User: The target is an SHSP domain-containing protein from Thermoprotei.

Target sequence: MEGLSPIYKWTKPLSYDMVYRGFNKARIVVFAEALDENNYKVVAREKDLLIYGYDELSNETYYLKIKLWFKIKKVEKVLKNGILTLNVKGKRFWIF

Starting nanobody binder, numbered sequentially along the chain: QVQLQESGGGLVQAGGSLRLSCAASGTGRTFEVMGWYRQAPGKEREFVAAISIGGRSGYADSVKGRFTISRDNAKNTVYLQMNSLKPEDTAVYYCAVFDFDDDDFVPSIYWGQGTQVTVSS

Here is the predicted structure of the unmutated complex.
């Protein structure tokens, strides 16, 4: 019965909070207790940030898409104790 | 220098309730994330719940609908309301707080000493 549902059933949103730090930085906290530290990805494209991972124990896929105010240039990430922290940085503005 | 003081643990019958509290001191800073973890005998410490400074929360599947996390930012205190307790909830419960610097993407994590919760049938 559920032959066509594995990917769709496996996609679960993650809860998160985001705080902008000025014009070109954001800190994002993702409640990622279900993500495997060794089996997840964070992908940035333009202003979109995608987090996804696969949990082998539950056979479930987790997915989160976040839109930023700015074009993403750099993402620093750490997943520790079920909390995924992301520092997201855009283009710096330099003035001489 | 961050100190965590947990309280509210104890012995309770299955189906009962407990409320855990954890107050953080030793800093004037409000933590971006505060949370609860637990460790049963012979098992690894596991995530229970966490709450951000903005009030967003996440729960382990095993406690969803029974446990509620909340925080009082003015008191730098996190709470865990545990309802419909089961023997499987028996564990030492640890408070944790995540401390971030402006440019540091790896948080410093501070742990409480733990409080025992025992749920009898």
């Amino acid at each position: 019965m559920e032959g066509l549902s594995p990917i769709y059933k496996w996609t679960k949103p993650l809860s998160y909070d985001m705080v902008y730090r000025g014009f070109n930085k954001a800190r994002i906290v993702v409640f990622a207790e279900a993500l495997d530290e060794n089996n997840y990805k964070v992908v940035a494209r333009e202003k979109d940030l995608l987090i996804y991972g696969y949990d082998e124990l539950s056979n479930e896929t987790y997915y989160l898409k976040i839109k930023l105010w700015f074009k993403i240039k750099k993402v620093e990430k750490v997943l520790k104790n079920g909390i995924l922290t992301l520092n997201v940085k855009g283009k710096r503005f330099w003035i001489f | 220098q961050v100190q965590l003081q947990e309280s509210g643990g104890g012995l309770v019958q299955a189906g009962g309730s407990l409320r855990l509290s954890c107050a953080a001191s030793g800093t004037g800073r409000t933590f971006e994330v505060m949370g609860w973890y637990r460790q049963a005998p012979g098992k690894e410490r596991e995530f229970v719940a966490a709450i951000s400074i903005g009030g967003r929360s996440g729960y382990a599947d095993s406690v969803k609908g029974r446990f509620t996390i909340s925080r009082d930012n003015a008191k730098n205190t996190v709470y865990l309301q545990m309802n419909s307790l089961k023997p499987e909830d028996t564990a030492v419960y640890y408070c944790a707080v995540f401390d971030f610097d402006d440019d540091d993407f790896v948080p410093s994590i501070y742990w409480g000493q733990g409080t025992q919760v025992t749920v009898s049938s």

All structures and binding effects here are computed rather than measured.

For the first step, I'm thinking about A50D+D104V in the binder. Worth it?

Expert: Probably not; binding is predicted to fall sharply. In the parent sequence, CDR2's Ala50 rests against target Phe31, while CDR3's Asp104 only grazes target Arg27 and Asn87. The variant has no reliable modelled pose. A charge beside the aromatic ring may be costly, but the two edits aren't separated.

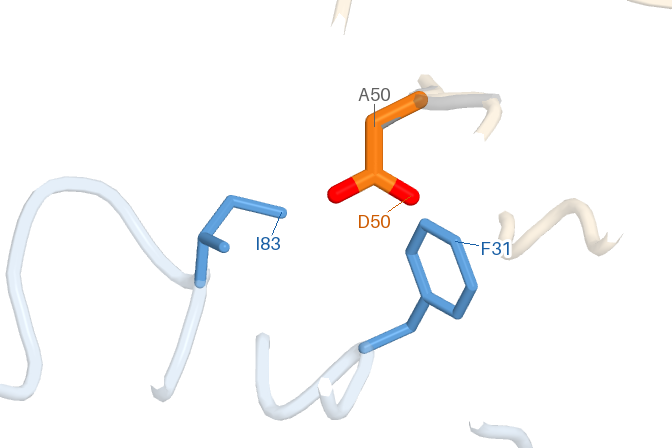
A50D is overlaid on the parent's pose, with the old side chain gray, the new one orange, and target Phe31 and Ile83 blue. Only one of the repeated predictions is pictured each time, with dashes for its possible hydrogen bonds; only those that persist from model to model count as bonds in the text.

User: Does R56F+S57E make this binder stickier?

Expert: No, far less sticky, by prediction. In CDR2, Arg56 lies against target Tyr16, Asp17 and Phe31, and Ser57 makes a backbone hydrogen bond to target Ser15. The variant can't be placed with confidence. Losing a positive charge and adding a negative one near target Asp17 may be unfavorable.

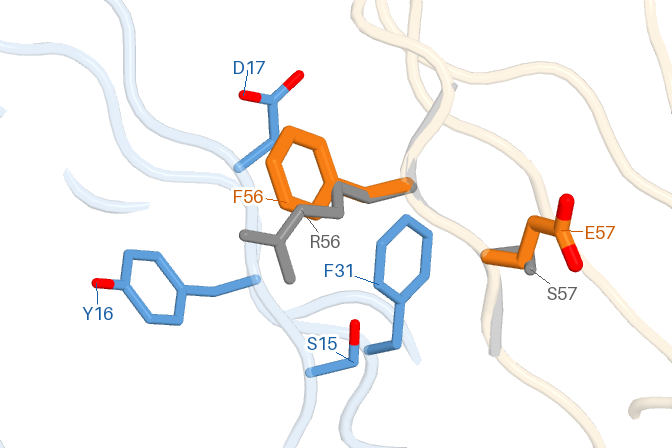
R56F+S57E is shown with target Ser15, Tyr16, Asp17 and Phe31.

User: Should I prioritize E32W when choosing which binders to make?

Expert: No, deprioritize it; predicted binding falls. CDR1's Glu32 forms a salt bridge with target Arg27. Tryptophan instead presses against target Val19, Arg27, Ile28 and Val29, while binder Val33 loses contact with target Ile83. The broader packing apparently doesn't repay those losses.

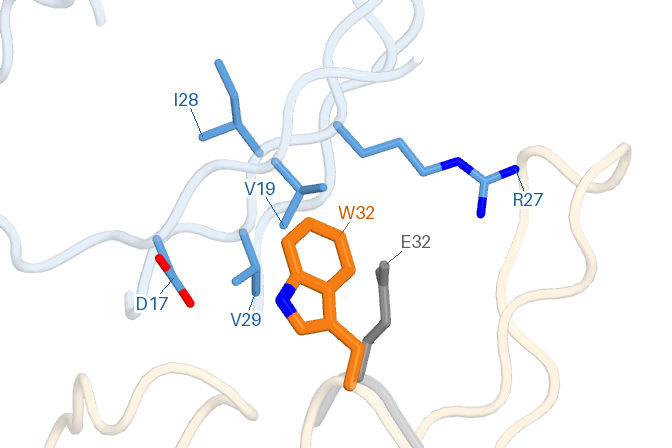
E32W is shown among target Val19, Arg27, Ile28 and Val29.

User: Describe how F98P+I109T binds compared with the parent sequence.

Expert: It is expected to bind much more weakly. In CDR3, Phe98 sits on target Ile83 and Ile109 on target Lys80. No dependable pose emerges for the variant. Both edits shed hydrophobic surface, and proline may also distort the loop.

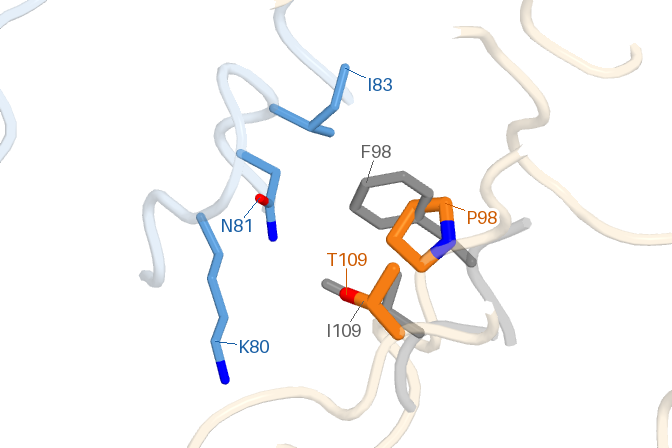
F98P+I109T is overlaid on the parent's pose beside target Lys80, Asn81 and Ile83.

User: How should I109V rank against the parent sequence?

Expert: About level in predicted binding. The shorter valine gives up isoleucine's contact with target Lys80 and just brushes target Asn81, which binder Phe98 now contacts. That isoleucine contact seems dispensable, though the parent sequence stays unchanged.

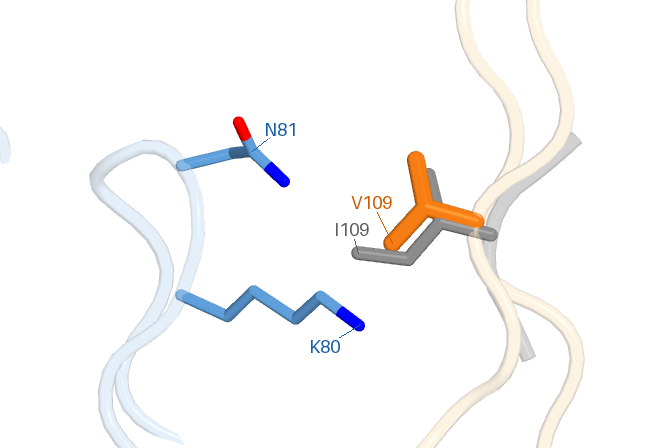
I109V is shown near target Lys80 and Asn81.

User: Is E32L+S57A worth making?

Expert: Probably not; a drop in binding is predicted. Binder Leu32 leans on target Arg27 and Val29 but cannot keep glutamate's salt bridge. Binder Ala57 loses the backbone hydrogen bond to target Ser15, only skimming that residue and Phe31. Either loss could contribute.

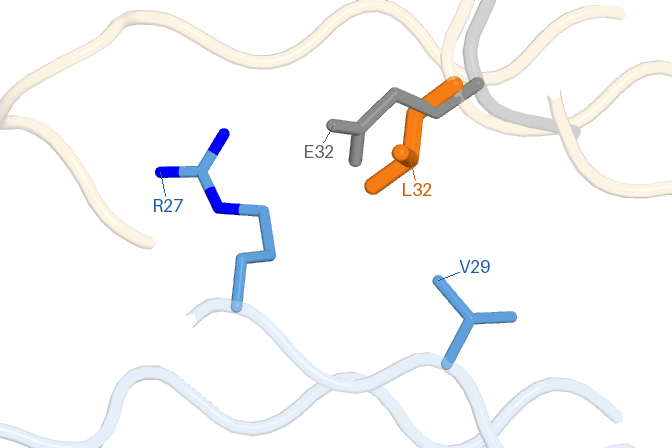
E32L is shown beside target Arg27 and Val29.

User: Does E32N make the binder stickier?

Expert: No, it is modelled as less sticky. Asparagine is polar but shorter and neutral, and hardly reaches target Arg27. Since neither bulk nor polarity replaces glutamate here, the salt bridge is probably what matters.

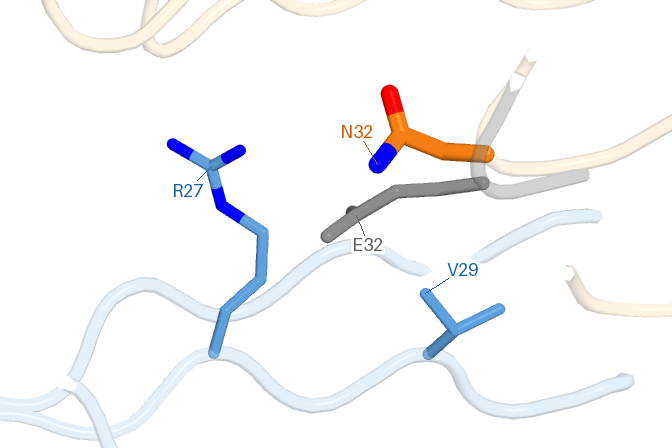
E32N is shown with target Arg27 and Val29.

User: Should I prioritize R56G+S57A?

Expert: No particular reason; predicted binding is about unchanged. Binder Gly56 trades arginine's packing against target Tyr16, Asp17 and Phe31 for a backbone hydrogen bond to Asp17. Binder Ala57 again loses the bond to target Ser15, and binder Phe105 leaves target Asn87. The arginine thus looks dispensable, so its removal alone is unlikely to explain R56F+S57E.

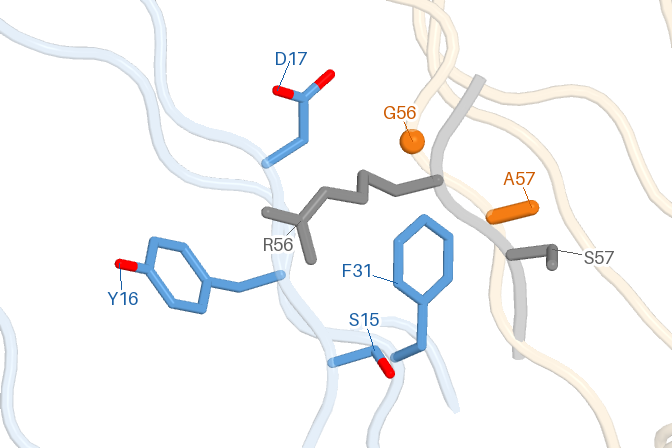
R56G+S57A is shown with target Ser15, Tyr16, Asp17 and Phe31.

User: Describe how I51M binds relative to the parent sequence.

Expert: It is predicted to bind much as the parent does. Isoleucine and methionine both make only glancing contact with target Phe31, so this CDR2 edit changes little at the interface.

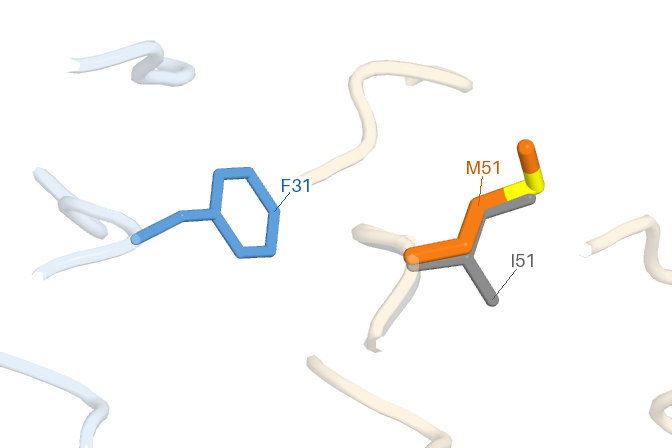
I51M is shown near target Phe31.

User: Where should F98V+F100H rank?

Expert: Far below the parent sequence in computed binding. Binder Phe98 covers target Ile83, and binder Phe100 lies against target Arg27 and Thr85. The variant has no trustworthy pose. Smaller valine and more polar histidine may weaken this CDR3 packing, though neither can be blamed individually.

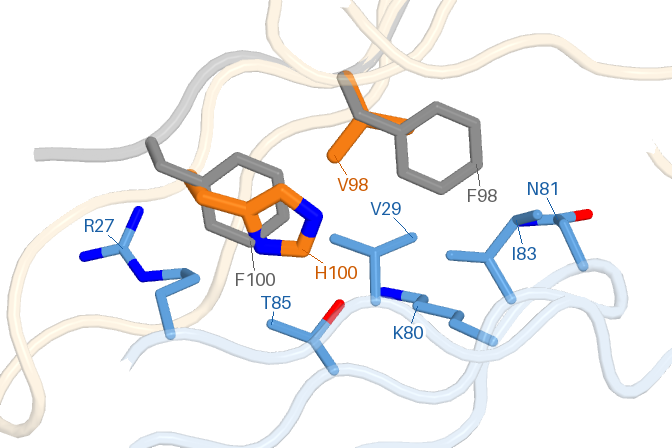
F98V+F100H is overlaid on the parent's pose near target Arg27, Val29, Ile83 and Thr85.

User: I'm thinking about R56Y+F105P for this step. Worth it?

Expert: Probably, yes. A gain in binding is predicted, and this becomes the parent sequence. Binder Tyr56 keeps arginine's contacts with target Tyr16 and Asp17, but not Phe31. In CDR3, Phe105 meets target Glu76, Lys77 and Asn87, whereas Pro105 meets target Glu76 and Val78. Proline may steady the loop, and tyrosine may suit its partly aromatic, partly polar neighbors, but the credit belongs to the pair.

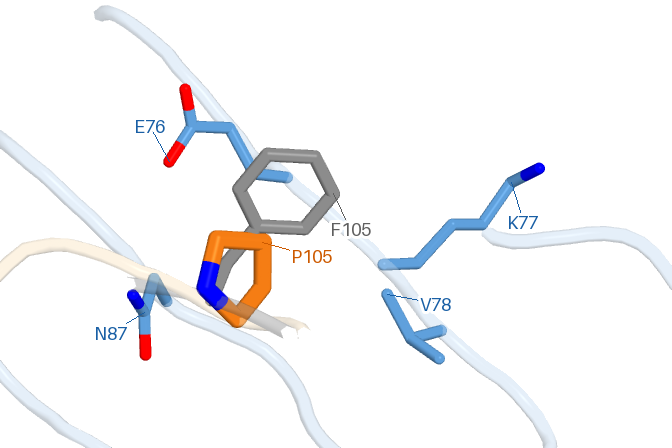
F105P is shown with target Glu76, Lys77, Val78 and Asn87.

User: Does V33F+G55N make the new parent stickier?

Expert: No, it is predicted to be far less sticky. CDR1's Val33 nestles against target Val29 and Ile83, while CDR2's Gly55 has no consistent target contact. With no convincing pose for the variant, the cause is uncertain: phenylalanine may crowd the hydrophobic patch, or losing glycine may strain the loop.

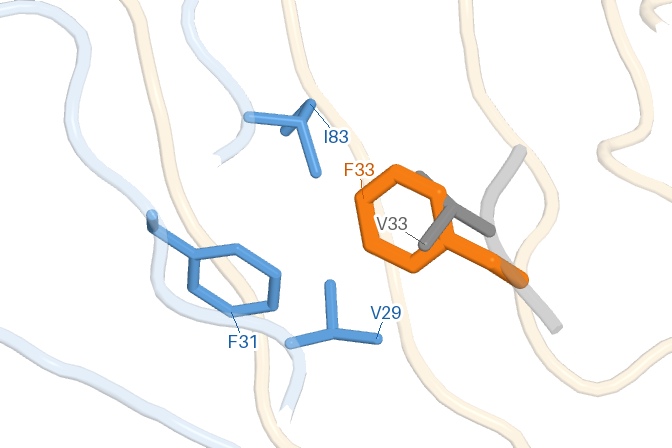
V33F is shown among target Val29, Phe31 and Ile83.

User: Does A50P deserve priority?

Expert: No, move it down; binding is expected to fall. Proline keeps alanine's contact with target Phe31 and adds target Ile83. Binder Val33 shifts from target Ile83 to Phe31, while binder Phe47 and Phe100 gain target Gly82 and Val29, respectively. These contacts don't readily explain the decline; proline may strain the binder's strand.

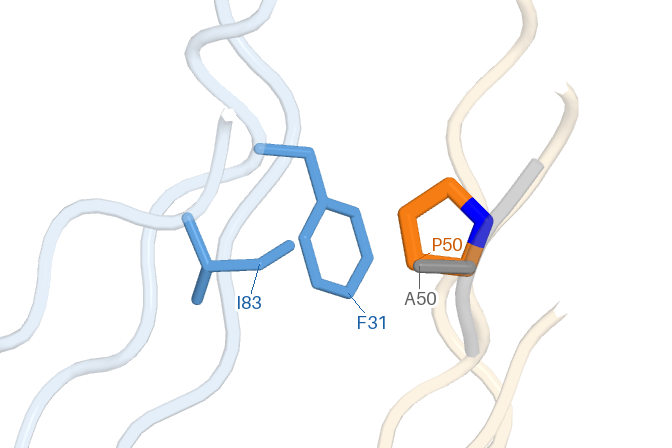
A50P is shown beside target Phe31 and Ile83.

User: Describe how E32L+D102I binds compared with the parent sequence.

Expert: Far more weakly, according to the prediction. In the current parent, binder Glu32 forms salt bridges with target Arg21 and Arg27, and CDR3's Asp102 also pairs with that Arg21. The variant's placement is unresolved. Making both acids hydrophobic plausibly leaves these arginines without their charge partners.

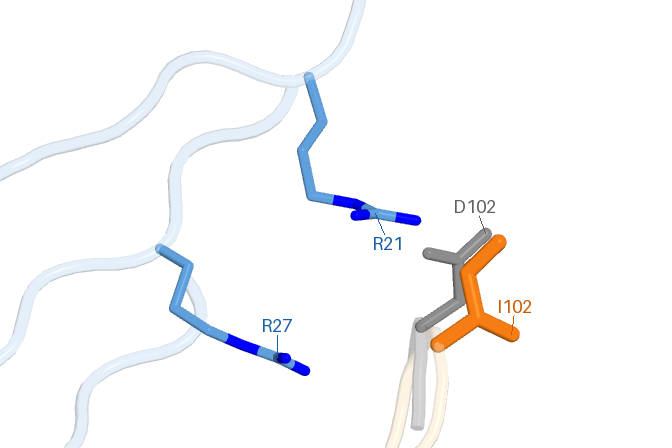
D102I is shown with target Arg21 and Arg27.

User: How should Y56I+S57G rank?

Expert: Roughly level with the parent sequence in predicted binding, and it isn't carried forward. Binder Ile56 keeps contact with target Asp17 and exchanges target Tyr16 for Phe31. Binder Gly57 loses the backbone hydrogen bond to target Ser15, and binder Ser52 loses contact with target Phe31. This part of CDR2 seems to tolerate some rearrangement.

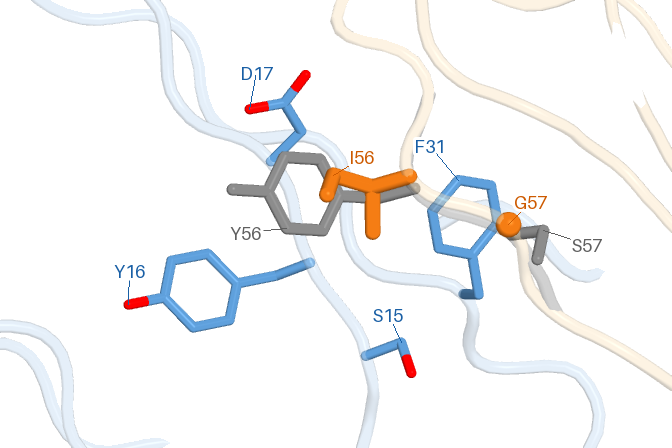
Y56I+S57G is shown with target Ser15, Tyr16, Asp17 and Phe31.

User: Would F100Y be worth it?

Expert: Probably, yes; tighter binding is predicted, and the edit is kept. Binder Tyr100 retains phenylalanine's packing against target Arg27 and Thr85, reaches target Val29, and hydrogen-bonds to Thr85. Binder Val106 also gains contact with target Val78. The hydroxyl likely adds a polar anchor without sacrificing the ring's fit.

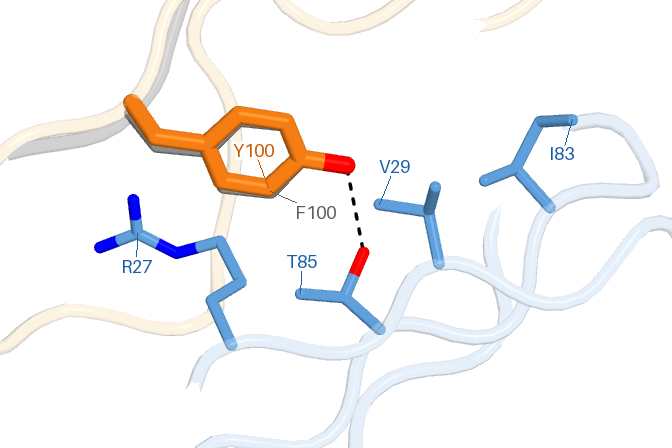
F100Y is shown among target Arg27, Val29, Ile83 and Thr85.

User: Which design is best overall?

Expert: The one carrying R56Y+F100Y+F105P. It is predicted to bind far better than the starting nanobody, with a confidently modelled interface.

Final sequence: QVQLQESGGGLVQAGGSLRLSCAASGTGRTFEVMGWYRQAPGKEREFVAAISIGGYSGYADSVKGRFTISRDNAKNTVYLQMNSLKPEDTAVYYCAVFDYDDDDPVPSIYWGQGTQVTVSS

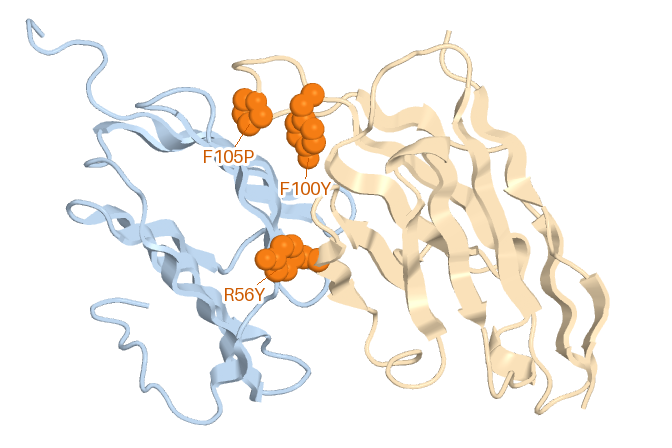
The whole complex shows the target in pale blue and the binder in pale orange, with the R56Y+F100Y+F105P side chains as orange spheres.

User: What does this target want from a binder?

Expert: The predictions favor nonpolar cover for the target's strand residues Val29, Phe31 and Ile83, supplied by the binder's compact Val33 and Ala50 and aromatic Phe98. Single edits give the clearest support to an acid at binder position 32, pairing with target Arg27, and tyrosine at 100, hydrogen-bonding to target Thr85. Binder Tyr56 and Pro105 are favored together.

Around these, binder Ser52 and Gly54 hydrogen-bond to target Asp17, framework Tyr37 and Trp111 meet target Asn81, and binder Asp103 pairs with target Lys25, though no step tests those positions. Binder positions 51, 56, 57 and 109 accept some substitutions.

In the binder, the predictions disfavor neutralizing Glu32 or placing proline at 50. Less certainly, because the evidence comes from paired edits, they disfavor acids at 50 or 57, bulk at 33, removing the acid at 102, and losing the hydrophobic rings at 98 and 100.